Replacements in a minibinder against a Streptomyces transposase family protein

The surface this binder covers is a largely hydrophobic patch, where a helix near the start of the target chain lies beside several strands and a loop. The target is a transposase family protein from Streptomyces, possibly a single domain of it, and the 64-residue binder meets it with two helices. All structures and binding effects here are model predictions, so experiments might show something different.

Target sequence: MEEVVLRLKELLFPSIANMAVLSVDVSIAVVRVDAKCTTAGAACPERGAWSARVHSSYLRFPADVPTAGRRVVLELRVRRFRCGTTLCRRRTFVEQISGLIRRHGQRTERLRSTLAALGLALAGRAGARLATVLGVSVSRSTVLRLVNALPEPK

Starting binder sequence: SREEMMEGLRETMRLAVEDFDVAEREYYRARRAGDEEAAERAFGIMLGDVAIYMTALRHYRALQ

The two are predicted to dock like this:
Amino acid sequence: MEEVVLRLKELLFPSIANMAVLSVDVSIAVVRVDAKCTTAGAACPERGAWSARVHSSYLRFPADVPTAGRRVVLELRVRRFRCGTTLCRRRTFVEQISGLIRRHGQRTERLRSTLAALGLALAGRAGARLATVLGVSVSRSTVLRLVNALPEPK
Amino acid sequence: SREEMMEGLRETMRLAVEDFDVAEREYYRARRAGDEEAAERAFGIMLGDVAIYMTALRHYRALQ
Repeated sequence: MEEVVLRLKELLFPSIANMAVLSVDVSIAVVRVDAKCTTAGAACPERGAWSARVHSSYLRFPADVPTAGRRVVLELRVRRFRCGTTLCRRRTFVEQISGLIRRHGQRTERLRSTLAALGLALAGRAGARLATVLGVSVSRSTVLRLVNALPEPK
Repeated sequence: SREEMMEGLRETMRLAVEDFDVAEREYYRARRAGDEEAAERAFGIMLGDVAIYMTALRHYRALQ
């Protein structure tokens, strides 16, 4: 039943465990992919305390790398868990999907990497123009910001 | 009829899987050949096939 969905999932989320594709909607200009993390719980980012107690959930809509002339948007269902350890000052925390999206990020990690590579190769304005031609709406200043955020020694 | 609709939905799902399999083979062939345009076309077809499959499945389950 889910064989083709699982194979598509591996292309959409390479090296990211525990993701499920819930639906795919293809329109003329946009592909929307509904997805969620399938783990029973998550580890609190402060000290790693595990929780399976869901406090709430909400939707995020990060942009992903365009394909076949269409923009790609992930409709990502995200859970907030209650942290139960007395050693952690957080009351709740949002599950983190490592390698897919940063906290509060508007773009997938692979889109960020693609835009940063374009900015490095072509200088920010040229990189932004090329990204726009390829179907990613992004400004010169955003491209420069992504390049400046690349990992570097501190 | 309900039975005819369910049979049609199963056939739709079967065909979507077959089409996906063809597109997936083309995707990997194109990637190995460095043909990014063909790979993107194939991936677009794969996306469409999954969309068809999941839509048909949803309707099929509603009729069960």

Each step makes replacements in the incumbent, the best binder so far, and is judged against it.

1. Problem: Is F20E a gain, a loss or neutral for binding? Solution: A large predicted loss. Phe20, on the binder's first helix, rests against the target's Val4 and Arg7, and with glutamate there the complex cannot be modelled with confidence. An acid might seem a natural partner for Arg7, but this site probably needs a broad nonpolar surface. The starting design remains the incumbent.

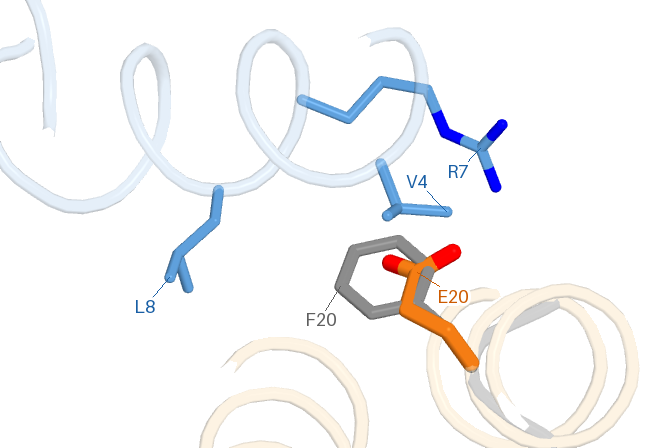
F20E overlaid on the earlier pose near target Val4, Arg7 and Leu8, with the old side chain gray, the new one orange and target residues blue. Throughout, dashed lines are the polar contacts of just the one model drawn; a bond that most other predictions lack is treated as absent in the text.

2. Problem: What is the call on E24N: keep, cut or indifferent? Solution: Cut; predicted binding worsens. Binder Glu24, one helical turn beyond Phe20, forms a salt bridge with target Arg7. Asparagine is shorter and uncharged, so it cannot make that ion pair, which may be why the variant has no reliable pose.

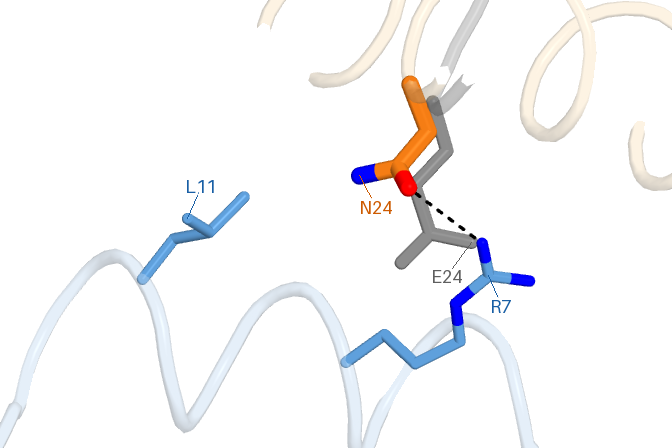
E24N beside target Arg7 and Leu11.

3. Problem: Will the T12V + D49E variant bind the target worse? Solution: Yes, it is predicted to, and it is dropped. Neither Thr12 on the binder's first helix nor Asp49 on its second touches the target consistently, yet the variant's placement becomes uncertain. The contacts do not explain this result.

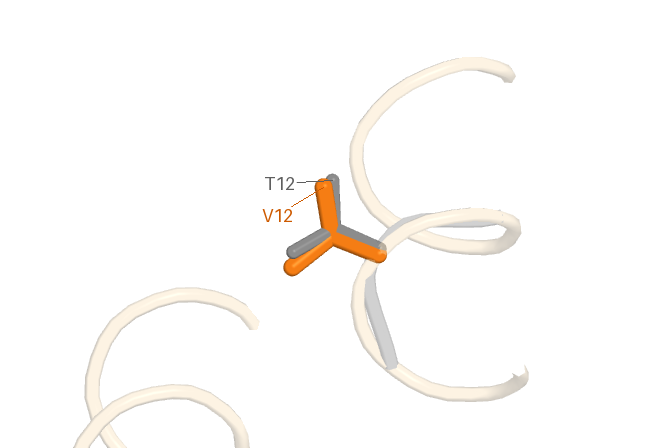
T12V overlaid on the earlier pose, with no target residue close enough to draw.

4. Problem: Is binding lost with D21L + R61A? Solution: Yes, modelled binding declines, and the incumbent stays. Binder Asp21 also forms a salt bridge with target Arg7, while Arg61, near the end of the second helix, has no lasting contact. Leucine's inability to pair with arginine is the likelier cause, but the replacements come together and the new pose is unreliable.

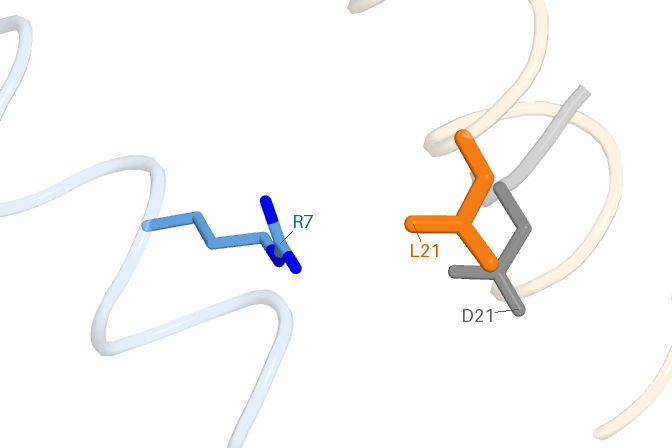
D21L beside target Arg7.

5. Problem: Is F20V + R61V better, worse or a tie? Solution: Far worse in the prediction, so it is discarded. Valine keeps binder position 20 nonpolar but probably cannot cover target Val4 and Arg7 as the ring does. It also suits helices poorly, which could matter at both positions. No dependable pose emerges, and the two effects cannot be separated.

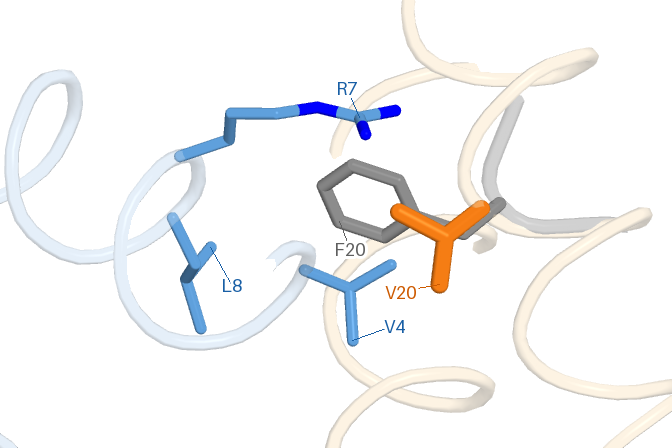
F20V overlaid on the earlier pose near target Val4, Arg7 and Leu8.

6. Problem: Is F43T + Y53F worth synthesizing for tighter binding? Solution: No, it is expected to bind much worse. On the binder's second helix, Phe43 lies against target Leu8, Leu11, Leu12 and Thr67, and Tyr53 against Val4. Threonine gives up much hydrophobic bulk, while phenylalanine removes a hydroxyl. The first change looks more disruptive, but with the pose unresolved either could be responsible.

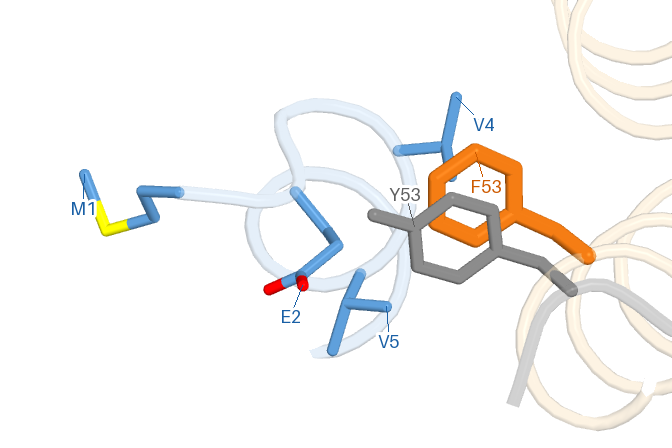
Y53F beside target Met1, Glu2, Val4 and Val5.

7. Problem: Should E24D + R61V be labelled a gain, a loss or neutral? Solution: A large computed loss, and it is set aside. Aspartate keeps the charge of binder Glu24 but is one methylene shorter, and the model no longer settles on a pose. Together with E24N, this suggests that reaching target Arg7 takes glutamate's length, although Val61 may share the blame.

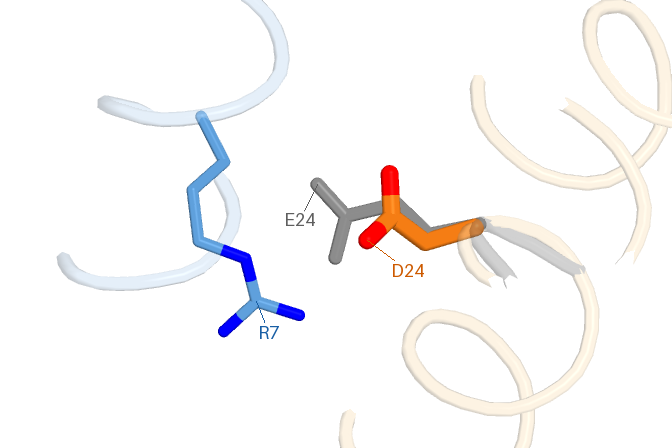
E24D overlaid on the earlier pose near target Arg7.

8. Problem: Keep, cut or indifferent on F20L? Solution: Cut; binding is predicted to weaken, though less than with F20E. Leucine preserves some of the nonpolar bulk that binder Phe20 offers target Val4 and Arg7, but the pose is still doubtful. Hydrophobicity alone seems insufficient, and the ring's size and flat shape probably matter.

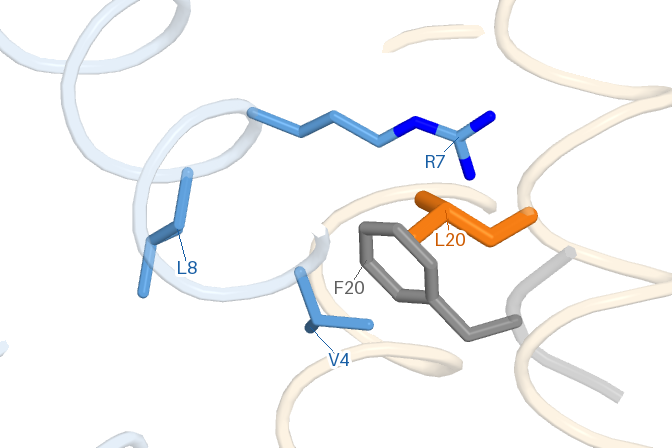
F20L beside target Val4, Arg7 and Leu8.

9. Problem: Is L47Y + R61K going to bind worse? Solution: No, it is predicted to bind better and becomes the incumbent. Leu47, in the middle of the binder's second helix, touches target Leu8 and Val31. Tyrosine keeps these and extends to Leu12, Val24, Val33, Thr67 and Val72, apparently filling a hydrophobic pocket between helix and strands. Binder Lys61 only grazes target Glu2, so tyrosine is the likelier source, though it is not tested alone. Nearby, target Thr67 trades its contact with binder Phe43 for a backbone hydrogen bond with Gly44, and binder Val50 reaches target Val5.

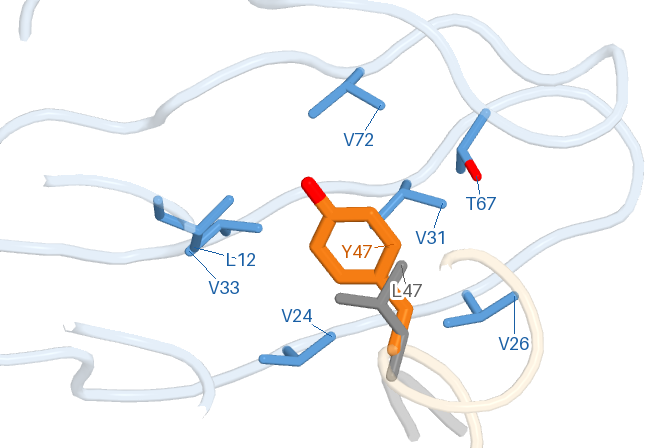
L47Y among target Leu12, Val24, Val26, Val31, Val33, Thr67 and Val72.

10. Problem: Does Y28Q + Y53L cost binding? Solution: Yes, predicted binding declines, and the pair is not kept. Binder position 28 merely brushes target Leu11 either way. In the incumbent, binder Tyr53 covers target Met1, Glu2, Val4 and Val5 and hydrogen-bonds to the backbone of Met1 and Glu2. Leucine retains only nonpolar contact with Met1 and Val4. Binder Leu57 picks up Met1, but Val50 loses Val4 and Val5. The weaker hold on the start of the target chain is the probable cause.

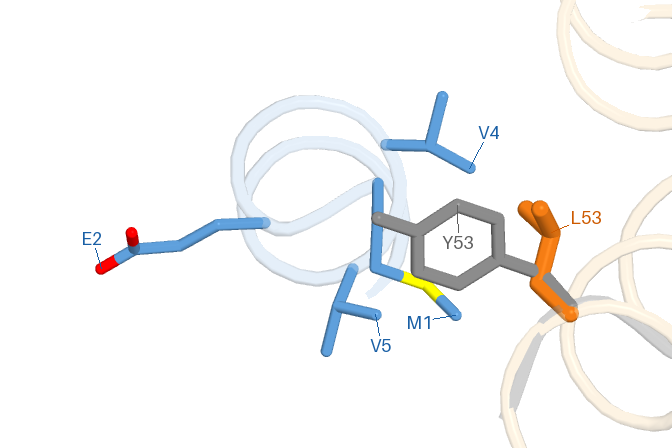
Y53L beside target Met1, Glu2, Val4 and Val5.

11. Problem: Which tag fits F20Y + Y47L: better, worse or tie? Solution: Worse, by prediction, so the incumbent stands. Binder Tyr20 keeps the ring against target Val4 and Arg7 and adds a hydrogen bond to the Leu8 backbone. Leu47, however, falls back to target Leu8 and Val31. Binder Phe43 regains target Thr67, but Met46 loses Leu11, and Val50 loses Val4 and Val5. This supports the value of Tyr47, while leaving the effect of Tyr20 alone unknown.

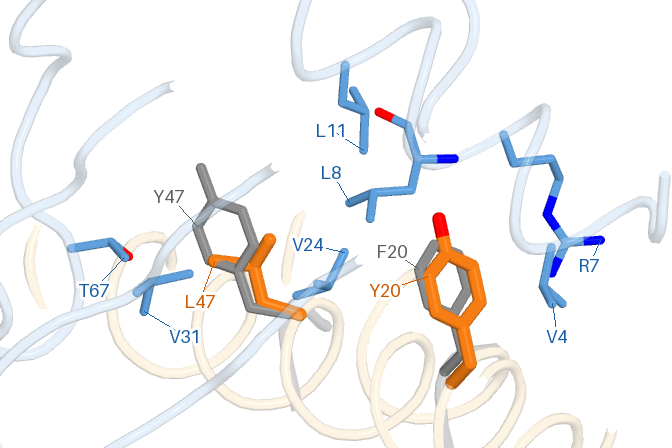
Y47L and F20Y with target Val4, Arg7, Leu8, Leu11, Val24, Val31 and Thr67.

12. Problem: Would A51V be worth making if the goal is tighter binding? Solution: No, its predicted binding is far worse. Binder Ala51, one turn beyond Tyr47, sits against Val24 on a target strand. With valine there is no trustworthy pose, plausibly because the helix lies too close to the strand to admit a branched side chain.

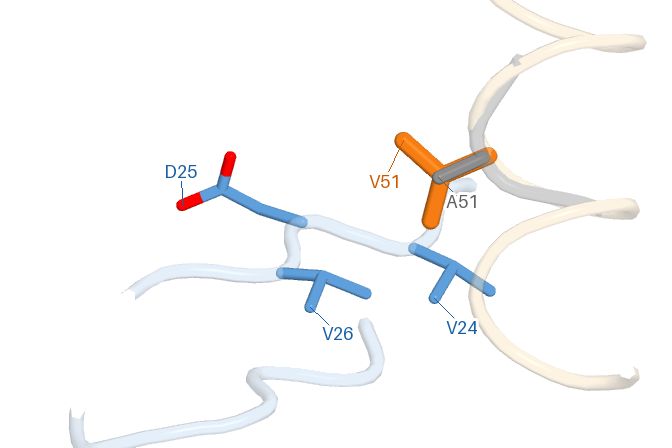
A51V overlaid on the earlier pose near target Val24, Asp25 and Val26.

13. Problem: Gain, loss or neutral for E40M + F43M? Solution: A predicted gain, and this variant is the new incumbent. Binder Glu40, early in the second helix, makes a backbone hydrogen bond with target Thr67. Met40 instead lies along Pro66, Thr67 and Ala68 and reaches Leu134, suggesting that this loop welcomes a flexible nonpolar chain. Binder Met43 holds target Leu11 and Leu12 but gives up Leu8, and Tyr28 closes on Leu11. The binder's Gly44 loses its hydrogen bond, Val50 loses target Val5, and Met54 loses target Leu22. The credit belongs to the two replacements jointly.

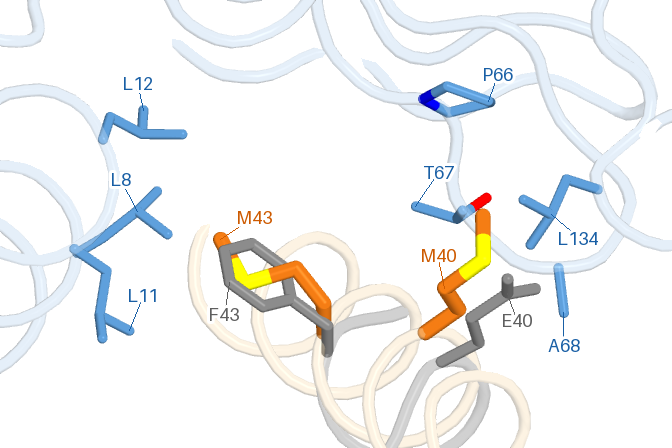
E40M and F43M with target Leu8, Leu11, Leu12, Pro66, Thr67, Ala68 and Leu134.

14. Problem: What about G44P: keep, cut or indifferent? Solution: Cut; modelled binding worsens sharply. Binder Gly44 just skims target Thr67. Proline touches Ala68, but binder Met40 loses target Thr67 and Leu134, and Tyr28 loses Leu11. Proline lacks the amide hydrogen a helix needs, so it probably distorts the second helix as well as crowding the loop.

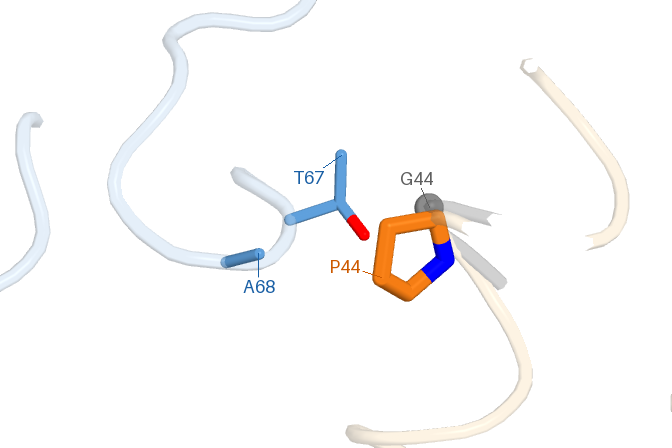
G44P beside target Thr67 and Ala68.

15. Problem: Will D21W + Y47A bind worse? Solution: Yes, far worse in the model, and it is rejected. Tryptophan cannot reproduce binder Asp21's salt bridge to target Arg7, and alanine is too small to fill the pocket that binder Tyr47 occupies. The pose is no longer dependable, and either replacement could account for that.

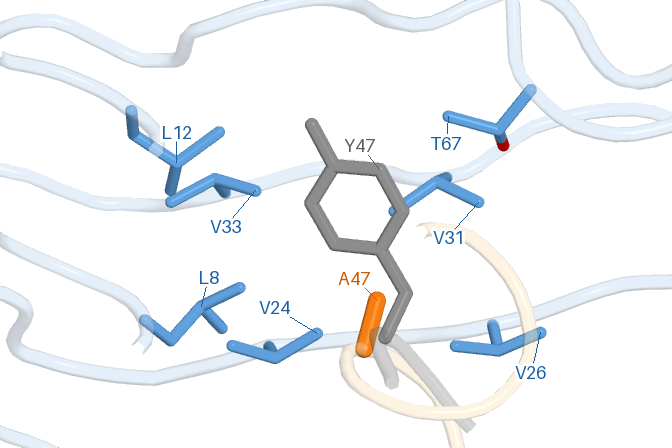
Y47A among target Leu8, Leu12, Val24, Val26, Val31, Val33 and Thr67.

16. Problem: Is binding lost with D21R? Solution: Yes, computed binding declines, so Asp21 stays. Binder Arg21 exchanges the salt bridge with target Arg7 for one with Glu3. Binder Glu24 gains packing against Arg7 and Met54 regains target Leu22, but Phe20 loses Leu8. The new ion pair apparently does not compensate, and all the variants at this position are consistent with a preference for an acid beside Arg7.

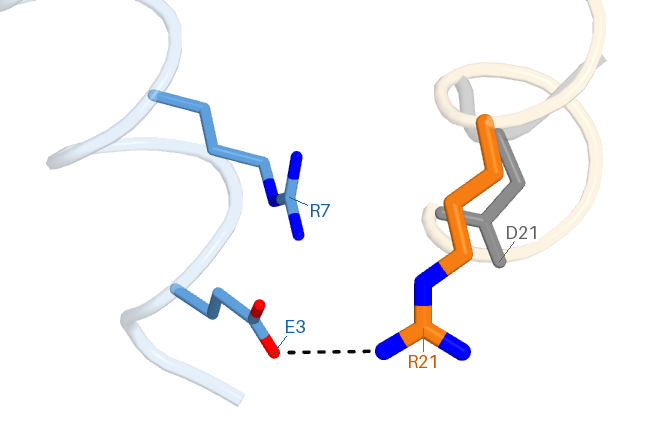
D21R beside target Glu3 and Arg7.

17. Problem: Better, worse or a tie for M5R? Solution: Better, as predicted, and it becomes the incumbent. Position 5, near the start of the binder's first helix, makes no sustained contact with the target as methionine or arginine. A charged residue may suit the binder's own surface, but the contacts offer no explanation.

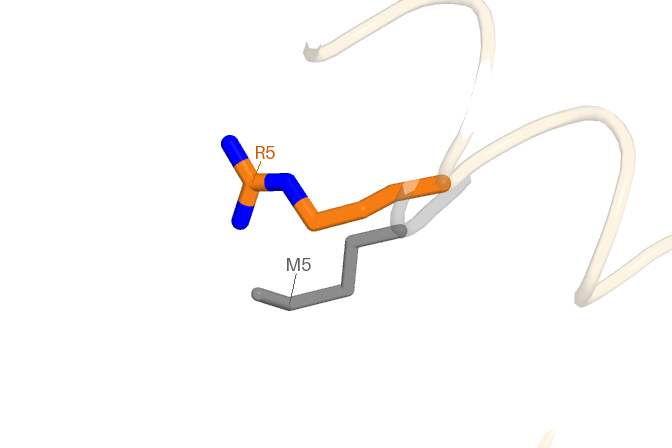
M5R, with no target residue close enough to draw.

The best design overall carries M5R + E40M + F43M + L47Y + R61K. It has a confidently modelled interface and is predicted to bind far better than the starting design.

Final binder sequence: SREERMEGLRETMRLAVEDFDVAEREYYRARRAGDEEAAMRAMGIMYGDVAIYMTALRHYKALQ

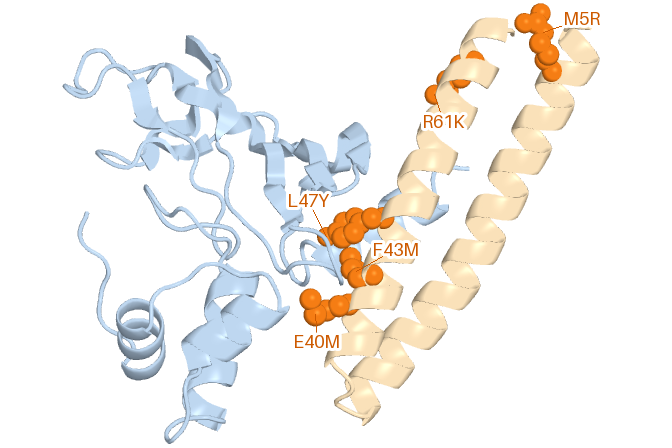
The whole final complex, with the target pale blue, the binder pale orange and side chains that differ from the start as orange spheres.

The predictions favor a binder that covers this target's hydrophobic patch closely and meets its Arg7 with acids. On the binder's first helix, that means phenylalanine at 20 against target Val4, Arg7 and Leu8, with aspartate at 21 and glutamate at 24 forming the salt bridges. Binder Val17 adds contact with target Val4, and Tyr27 and Tyr28 with Leu11.

On the second helix, they favor tyrosine at 47 in the pocket around target Leu8, Leu12, Val31, Val33 and Val72, and a small alanine at 51 against Val24. Methionines at 40 and 43, tested as a pair, suit the target's Pro66 to Ala68 loop and its Leu11 and Leu12. Tyrosine at 53 offers both a ring and a hydrogen bond to the start of the target chain, while binder Met46, Val50 and Met54 complete the nonpolar face.

The predictions argue against smaller or charged residues at binder position 20, removing or shortening the acids that face Arg7, shrinking 47, enlarging 51 and placing proline at 44.